User: The target is a tetratricopeptide repeat protein from Bacteroidota.

Target sequence: MASFERIEQIKTFLEKTPEDAFLNYALAIEYIALNKDDEAKSIFVKLIEVQPDYFATYYHLAKLYEREANDSKAIATYEAGINVTKRLGEKHALSELSAALEELTF

Starting binder: SEEEKELVKEFSEAYPALAEFVMNLARDVVEEEGLEATRENLEKLLAKYITGEAQSYDDLVRFYLEIVEEEEAEQ

The predicted pose of the binder on its target:
Amino acid sequence: MASFERIEQIKTFLEKTPEDAFLNYALAIEYIALNKDDEAKSIFVKLIEVQPDYFATYYHLAKLYEREANDSKAIATYEAGINVTKRLGEKHALSELSAALEELTF
Amino acid sequence: SEEEKELVKEFSEAYPALAEFVMNLARDVVEEEGLEATRENLEKLLAKYITGEAQSYDDLVRFYLEIVEEEEAEQ
């Protein structure tokens, strides 16, 4: 399926439910697939501001910061996600965030 | 579960276009990982979206595998 077609469908649903975390996450992932990193980053930053417990955000936002060579923000983002996933008991996500942080700082 | 089936039915009646979109998105994600998607199992996966348990594409794949494993164990 073409990513821009999926993007338009997601945007249409977001007109009615603009704070839906999964739809915003999916939109950001589609933007990454189109090399629209700035658009994706903007979405993830907002998701963390309004829904900090939506832990899927942290890994991808940190990867975007790594891609732009902003390792200090990448580290801070991984650490925030590690704290959230620890509190929520999300072991799989915690392991992924922890491994990515270790790779970046080793 | 019967609670999940009722949630899916209620959601699909209230938001049929969104329900179809989420299931089609899940189908694409699951099939990209090499898994076979059935309508019945995608409806069970929709319940995970409705409850907020599925929060990422990785969640969709992980829960789909659990659904398939549970179905096989019941047969």
């Amino acid at each position: 399926m073409a990513s821009f077609e999926r993007i338009e469908q997601i945007k249409t649903f977001l007109e009615k439910t603009p704070e839906d975390a999964f739809l915003n996450y999916a939109l950001a992932i589609e933007y990454i697939a189109l090399n629209k990193d700035d658009e994706a980053k903007s979405i993830f930053v907002k998701l963390i501001e309004v829904q900090p417990d939506y832990f899927a955000t942290y890994y991808h936002l940190a990867k975007l910061y790594e891609r732009e060579a902003n390792d200090s923000k990448a580290i801070a983002t991984y650490e925030a996600g590690i704290n959230v996933t620890k509190r929520l008991g999300e072991k799989h996500a915690l392991s992924e965030l922890s491994a990515a942080l270790e790779e970046l700082t080793f | 579960s019967e609670e999940e089936k009722e949630l899916v039915k209620e959601f699909s009646e209230a938001y049929p276009a969104l329900a179809e979109f989420v299931m089609n998105l899940a189908r694409d994600v699951v099939e990209e990982e090499g898994l076979e998607a059935t309508r019945e199992n995608l409806e069970k996966l929709l319940a995970k979206y409705i409850t907020g348990e599925a929060q990422s594409y990785d969640d969709l794949v992980r829960f789909y595998l659990e659904i398939v494993e549970e179905e096989e164990a019941e047969q």

Advisor: All structures and binding outcomes here are computed predictions, not assay measurements.

User: What does the binder mutation D28→S do?

Advisor: It is predicted to be neutral. Serine replaces a salt bridge to target R6 with a hydrogen bond, while binder F21 loses touch with that arginine. The negative charge seems dispensable, and the starting design remains the template.

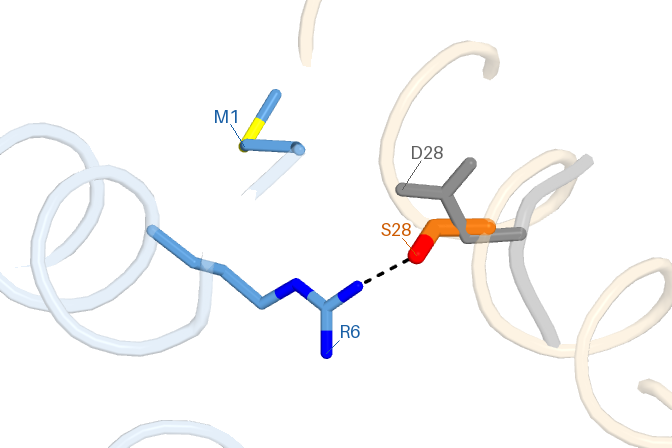
D28→S beside target M1 and R6, with the old side chain gray, the new one orange and target residues blue. Here and below, any dashes link polar atoms that lie close in one sampled model; the description keeps to bonds found in a majority of the models.

User: What about F21→Y/Y49→F?

Advisor: Expect a weaker binder. In the template, F21 lies against target R6, Q9, I10 and F13, and Y49 hydrogen-bonds to target D20. Adding a hydroxyl to the first ring or removing it from the second could hurt, but the variant cannot be placed reliably.

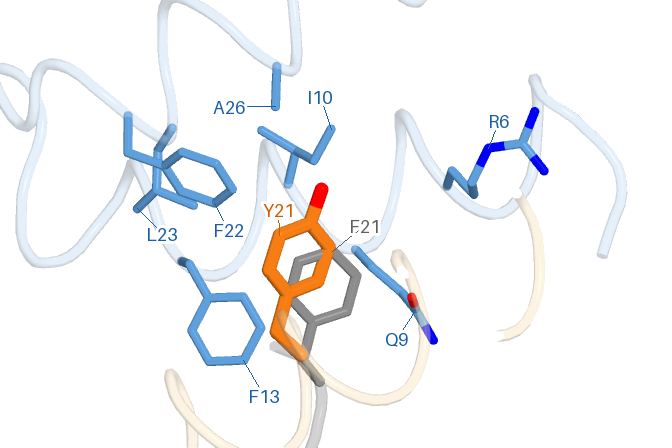
F21→Y among target R6, Q9, I10 and F13.

User: And Q55→E/Y57→I?

Advisor: The pair is predicted to be deleterious. Binder Y57 ordinarily nestles among target F22, Y25, A26 and I29 and hydrogen-bonds to E30. Isoleucine lacks that reach, while glutamate brings negative charge near target D53. With the binding mode uncertain, either could be responsible.

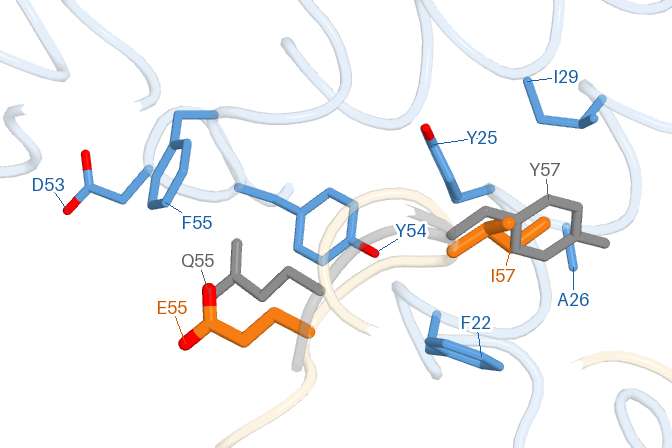
Q55→E/Y57→I with target F22, Y25, I29, Y54 and F55.

User: How does L18→Y/F21→Y fare?

Advisor: It is expected to bind more weakly, and its placement is unclear. Both original side chains, on helix 2, touch target F13, where larger, more polar replacements may fit poorly. F21→Y recurs here, though again with another mutation.

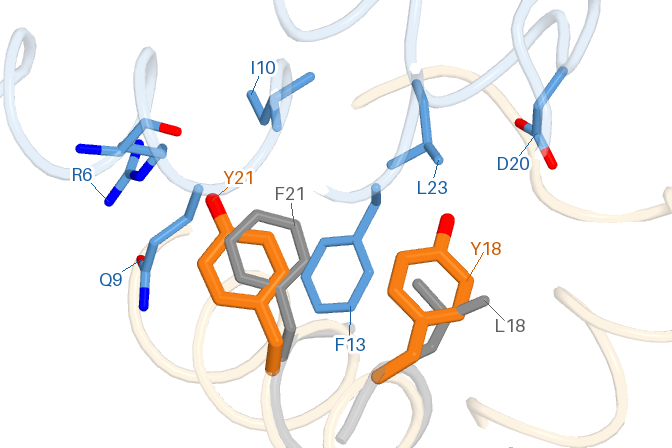
L18→Y/F21→Y overlaid on the template's pose, near target I10, F13 and L23.

User: What happens with D28→S/R62→H?

Advisor: The prediction is deleterious, with no dependable arrangement. Since D28→S alone is neutral, suspicion falls on the histidine or the combination. Binder R62 only grazes target H92, so the contacts explain little.

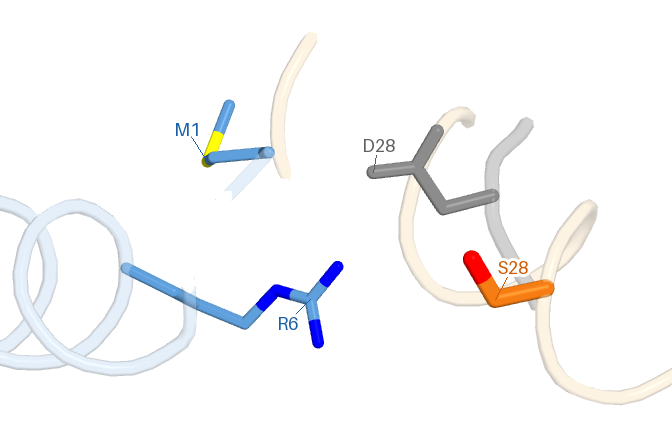
D28→S near target M1 and R6.

User: What about A17→M/Q55→L/S56→V?

Advisor: This variant should be a weaker binder, according to the prediction. Binder A17 meets target F13, while the loop's Q55 and S56 meet target Y54, F55 and Y25. Extra nonpolar bulk may crowd these spots, though the resulting geometry is uncertain.

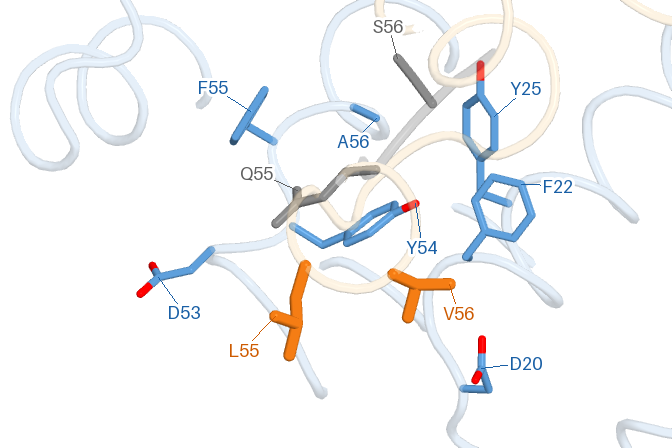
Q55→L/S56→V overlaid on the template's pose, beside target Y25, Y54 and F55.

User: And L25→P/D28→T/R62→V?

Advisor: Together they are predicted to be deleterious. Binder L25 normally rests against target R6 and F22, and proline could distort its helix. Threonine also cannot keep the salt bridge to R6. No trustworthy complex emerges to separate these effects.

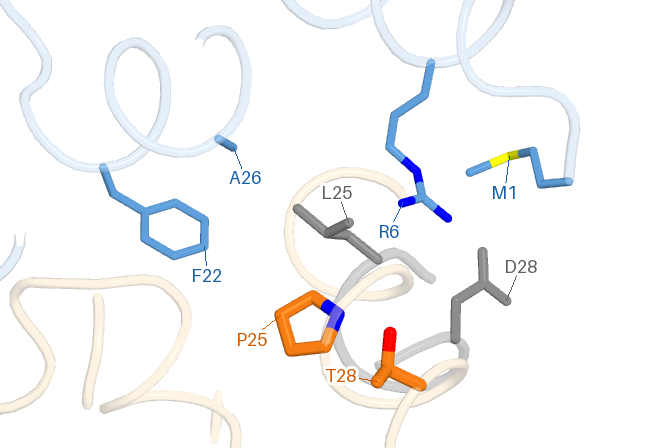
L25→P/D28→T overlaid on the template's pose, near target R6 and F22.

User: What does A54→V do?

Advisor: It is predicted to be beneficial and becomes the template. In the binder's loop, alanine only brushes target F22, whereas valine sits against the ring, plausibly burying more nonpolar surface. Binder D58 also gains a hydrogen bond to target H92, although binder L60 loses contact with F22.

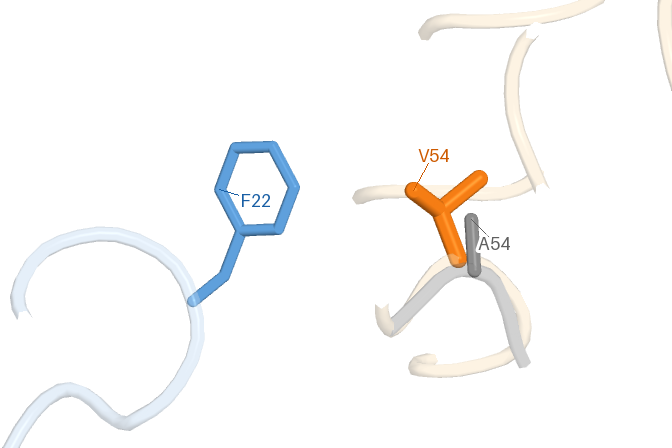
A54→V beside target F22.

User: How about L25→Q/D28→N/Y57→K?

Advisor: A much weaker binder is expected, with no settled placement. Binder L25 and Y57 both cover target F22, so polar and charged replacements probably suit that hydrophobic patch badly. Asparagine also removes the charge paired with target R6.

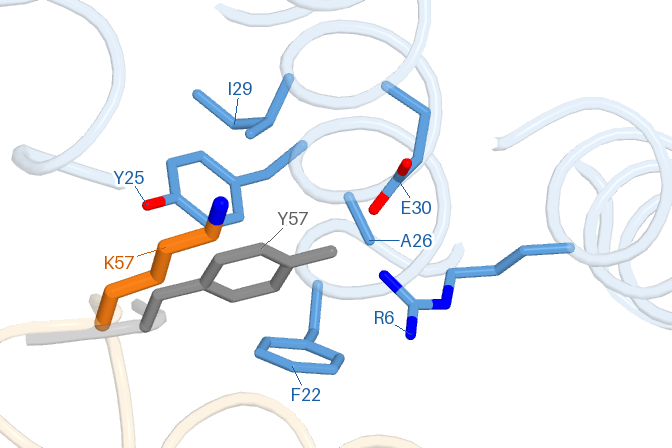
Y57→K overlaid on the template's pose, among target F22, Y25, A26 and I29.

User: And S56→L/R62→H?

Advisor: These are predicted to be strongly deleterious. In the template, S56 touches target Y25 and R62 touches target H92. Leucine may be too large for the loop, but the new contacts are unresolved, and the histidine could contribute.

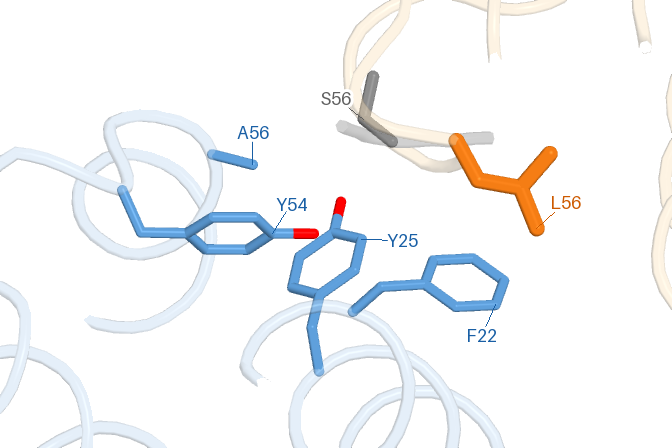
S56→L near target F22, Y25 and Y54.

User: What comes of L18→M/Q55→Y?

Advisor: The variant is expected to be a much stronger binder and takes over as the template. Flexible methionine keeps target F13 and also reaches L23. Tyrosine preserves the backbone hydrogen bond to target Y54 and sets a ring against Y54 and F55. Either could improve packing.

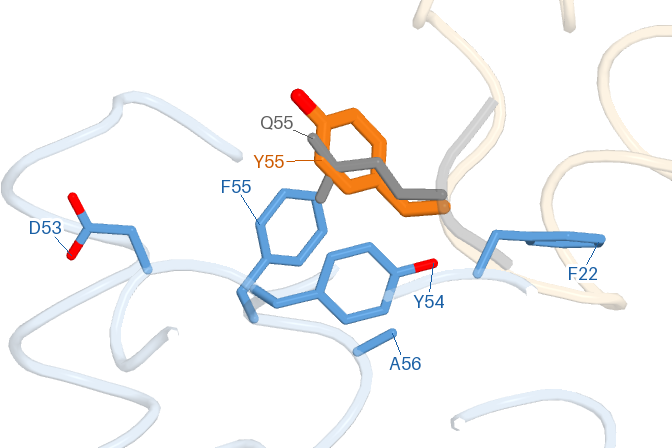
Q55→Y beside target D53, Y54 and F55.

User: What about Y15→N/E31→K/G52→Q?

Advisor: The predicted effect is strongly deleterious. None of the original residues touches the target consistently, yet the binder shifts position, with Q52 meeting target H92. Binder Y15 and G52 lie in loops and may help maintain its shape.

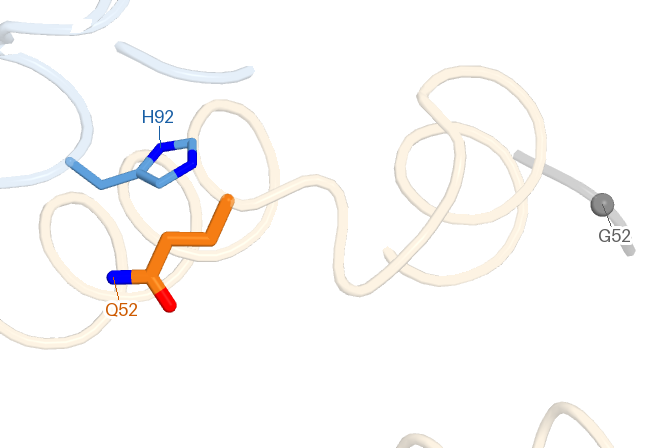
G52→Q near target H92, with the template overlaid on the variant's pose.

User: And N41→Q/S56→G/R62→L?

Advisor: This set is predicted to be highly beneficial and becomes the template. G56 gives up serine's contact with target Y25. It and binder V54 now make backbone hydrogen bonds to target Y54, replacing the one from binder Y55, so glycine may let the loop settle differently. L62 keeps touching target H92, and Q41 makes no lasting contact. Binder Y49 regains its hydrogen bond to target D20, while those to target E30 and H92 disappear. The credit cannot be divided among the mutations.

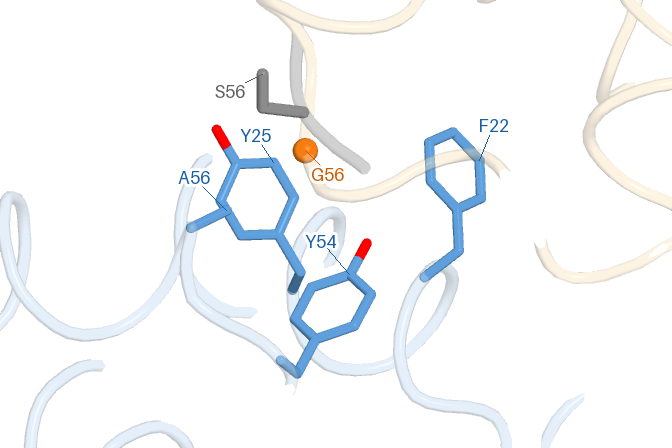
S56→G near target F22, Y25 and Y54.

User: What does L62→V do?

Advisor: Weaker binding is predicted. Leucine on helix 4 reaches target H92, but the shorter valine no longer does so consistently, suggesting that length matters here.

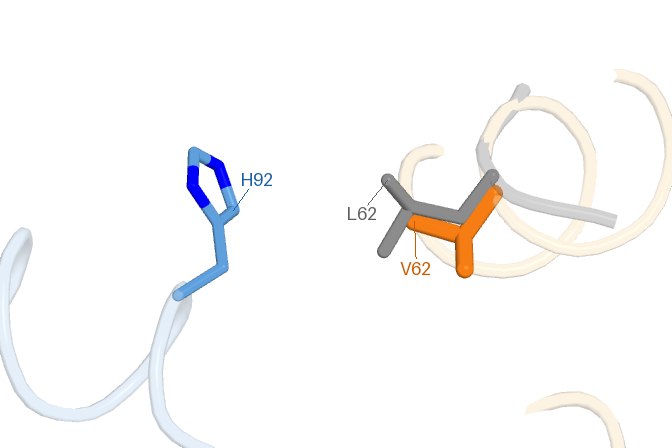
L62→V beside target H92.

User: And D28→E?

Advisor: That is predicted to be neutral, so the template keeps aspartate. Glutamate retains the salt bridge to target R6, whose flexible side chain probably accommodates either length.

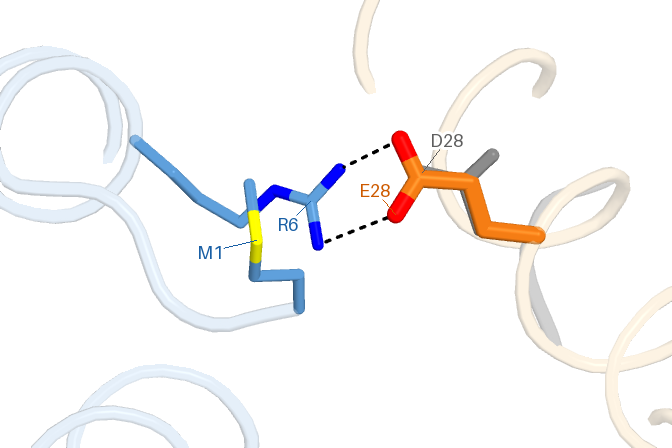
D28→E near target M1 and R6.

User: What about the reversion M18→L/Y55→Q?

Advisor: Its predicted effect is neutral, and the template stays. Leucine touches target F13 and L23. Glutamine still lies against target Y54 and F55, and hydrogen-bonds to the backbone of D53 and F55. The pair's earlier advantage apparently depends on context, perhaps the loop's arrangement.

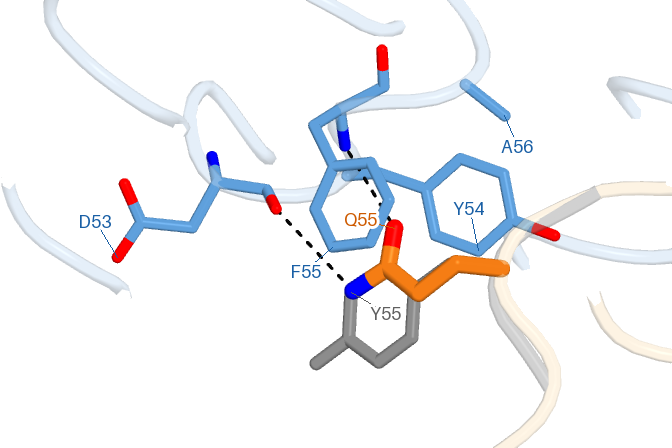
Y55→Q beside target D53, Y54 and F55.

User: How does A17→S/L25→W/Y55→M fare?

Advisor: It is expected to be a far weaker binder and cannot be positioned with certainty. Serine adds polarity beside target F13, tryptophan may crowd target R6 and F22, and methionine removes the ring beside target Y54. Glutamine's showing at binder position 55 suggests that ring is not essential.

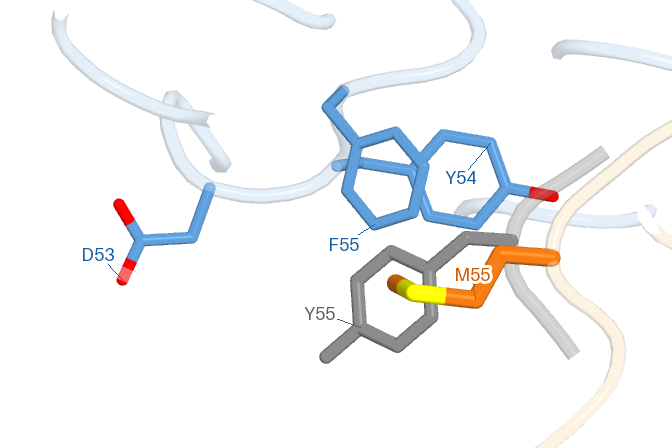
Y55→M beside target D53, Y54 and F55.

User: And L25→Y/Y49→R/V54→Y?

Advisor: The combination is predicted to be severely deleterious. All three template residues touch target F22. The tyrosines may overfill that space, and arginine, though it could pair with target D20, brings charge to a nonpolar patch. The variant's own contacts remain uncertain.

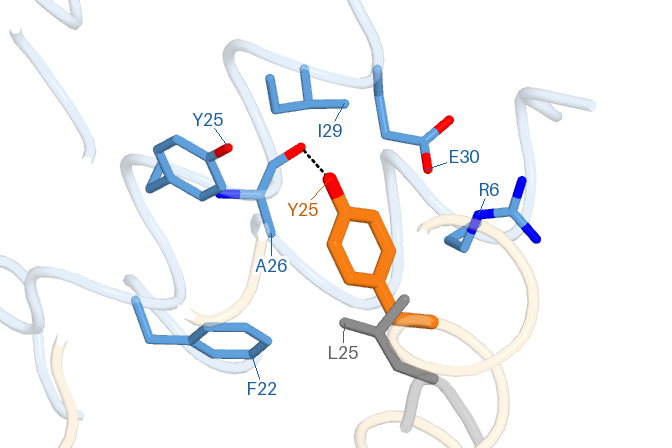
L25→Y near target R6, F22, A26 and I29.

User: Which design comes out best?

Advisor: The one carrying L18→M/N41→Q/A54→V/Q55→Y/S56→G/R62→L. It is expected to be a much stronger binder than the start, and its interface is modelled with confidence.

Final binder: SEEEKELVKEFSEAYPAMAEFVMNLARDVVEEEGLEATREQLEKLLAKYITGEVYGYDDLVLFYLEIVEEEEAEQ

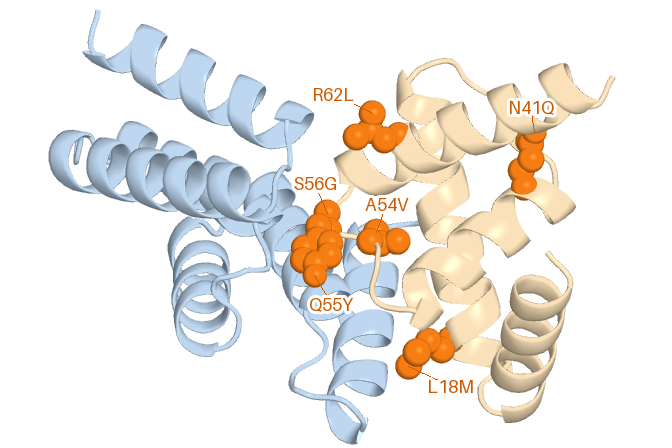
The final complex, with the target pale blue, the binder pale orange and the mutated side chains as orange spheres.

User: What does this target want from a binder?

Advisor: The predictions favor hydrophobic cover for target F22 from binder L25, Y49, V54, Y57 and L60, with Y49 also hydrogen-bonding to target D20. Binder A17, F21 and methionine or leucine at 18 cover target F13.

In the binder's loop, they favor backbone hydrogen bonds to target Y54, with tyrosine or glutamine at 55 and glycine at 56. Position 62 needs enough reach for target H92, as leucine has. Position 28 accepts aspartate, glutamate or serine opposite target R6.

They disfavor shortening binder L62 to valine. They also argue against charge or oversized rings around target F22, tyrosine at binder position 21, proline in helix 2, bulk at 56 and histidine at 62, although those warnings rest on variants with several mutations.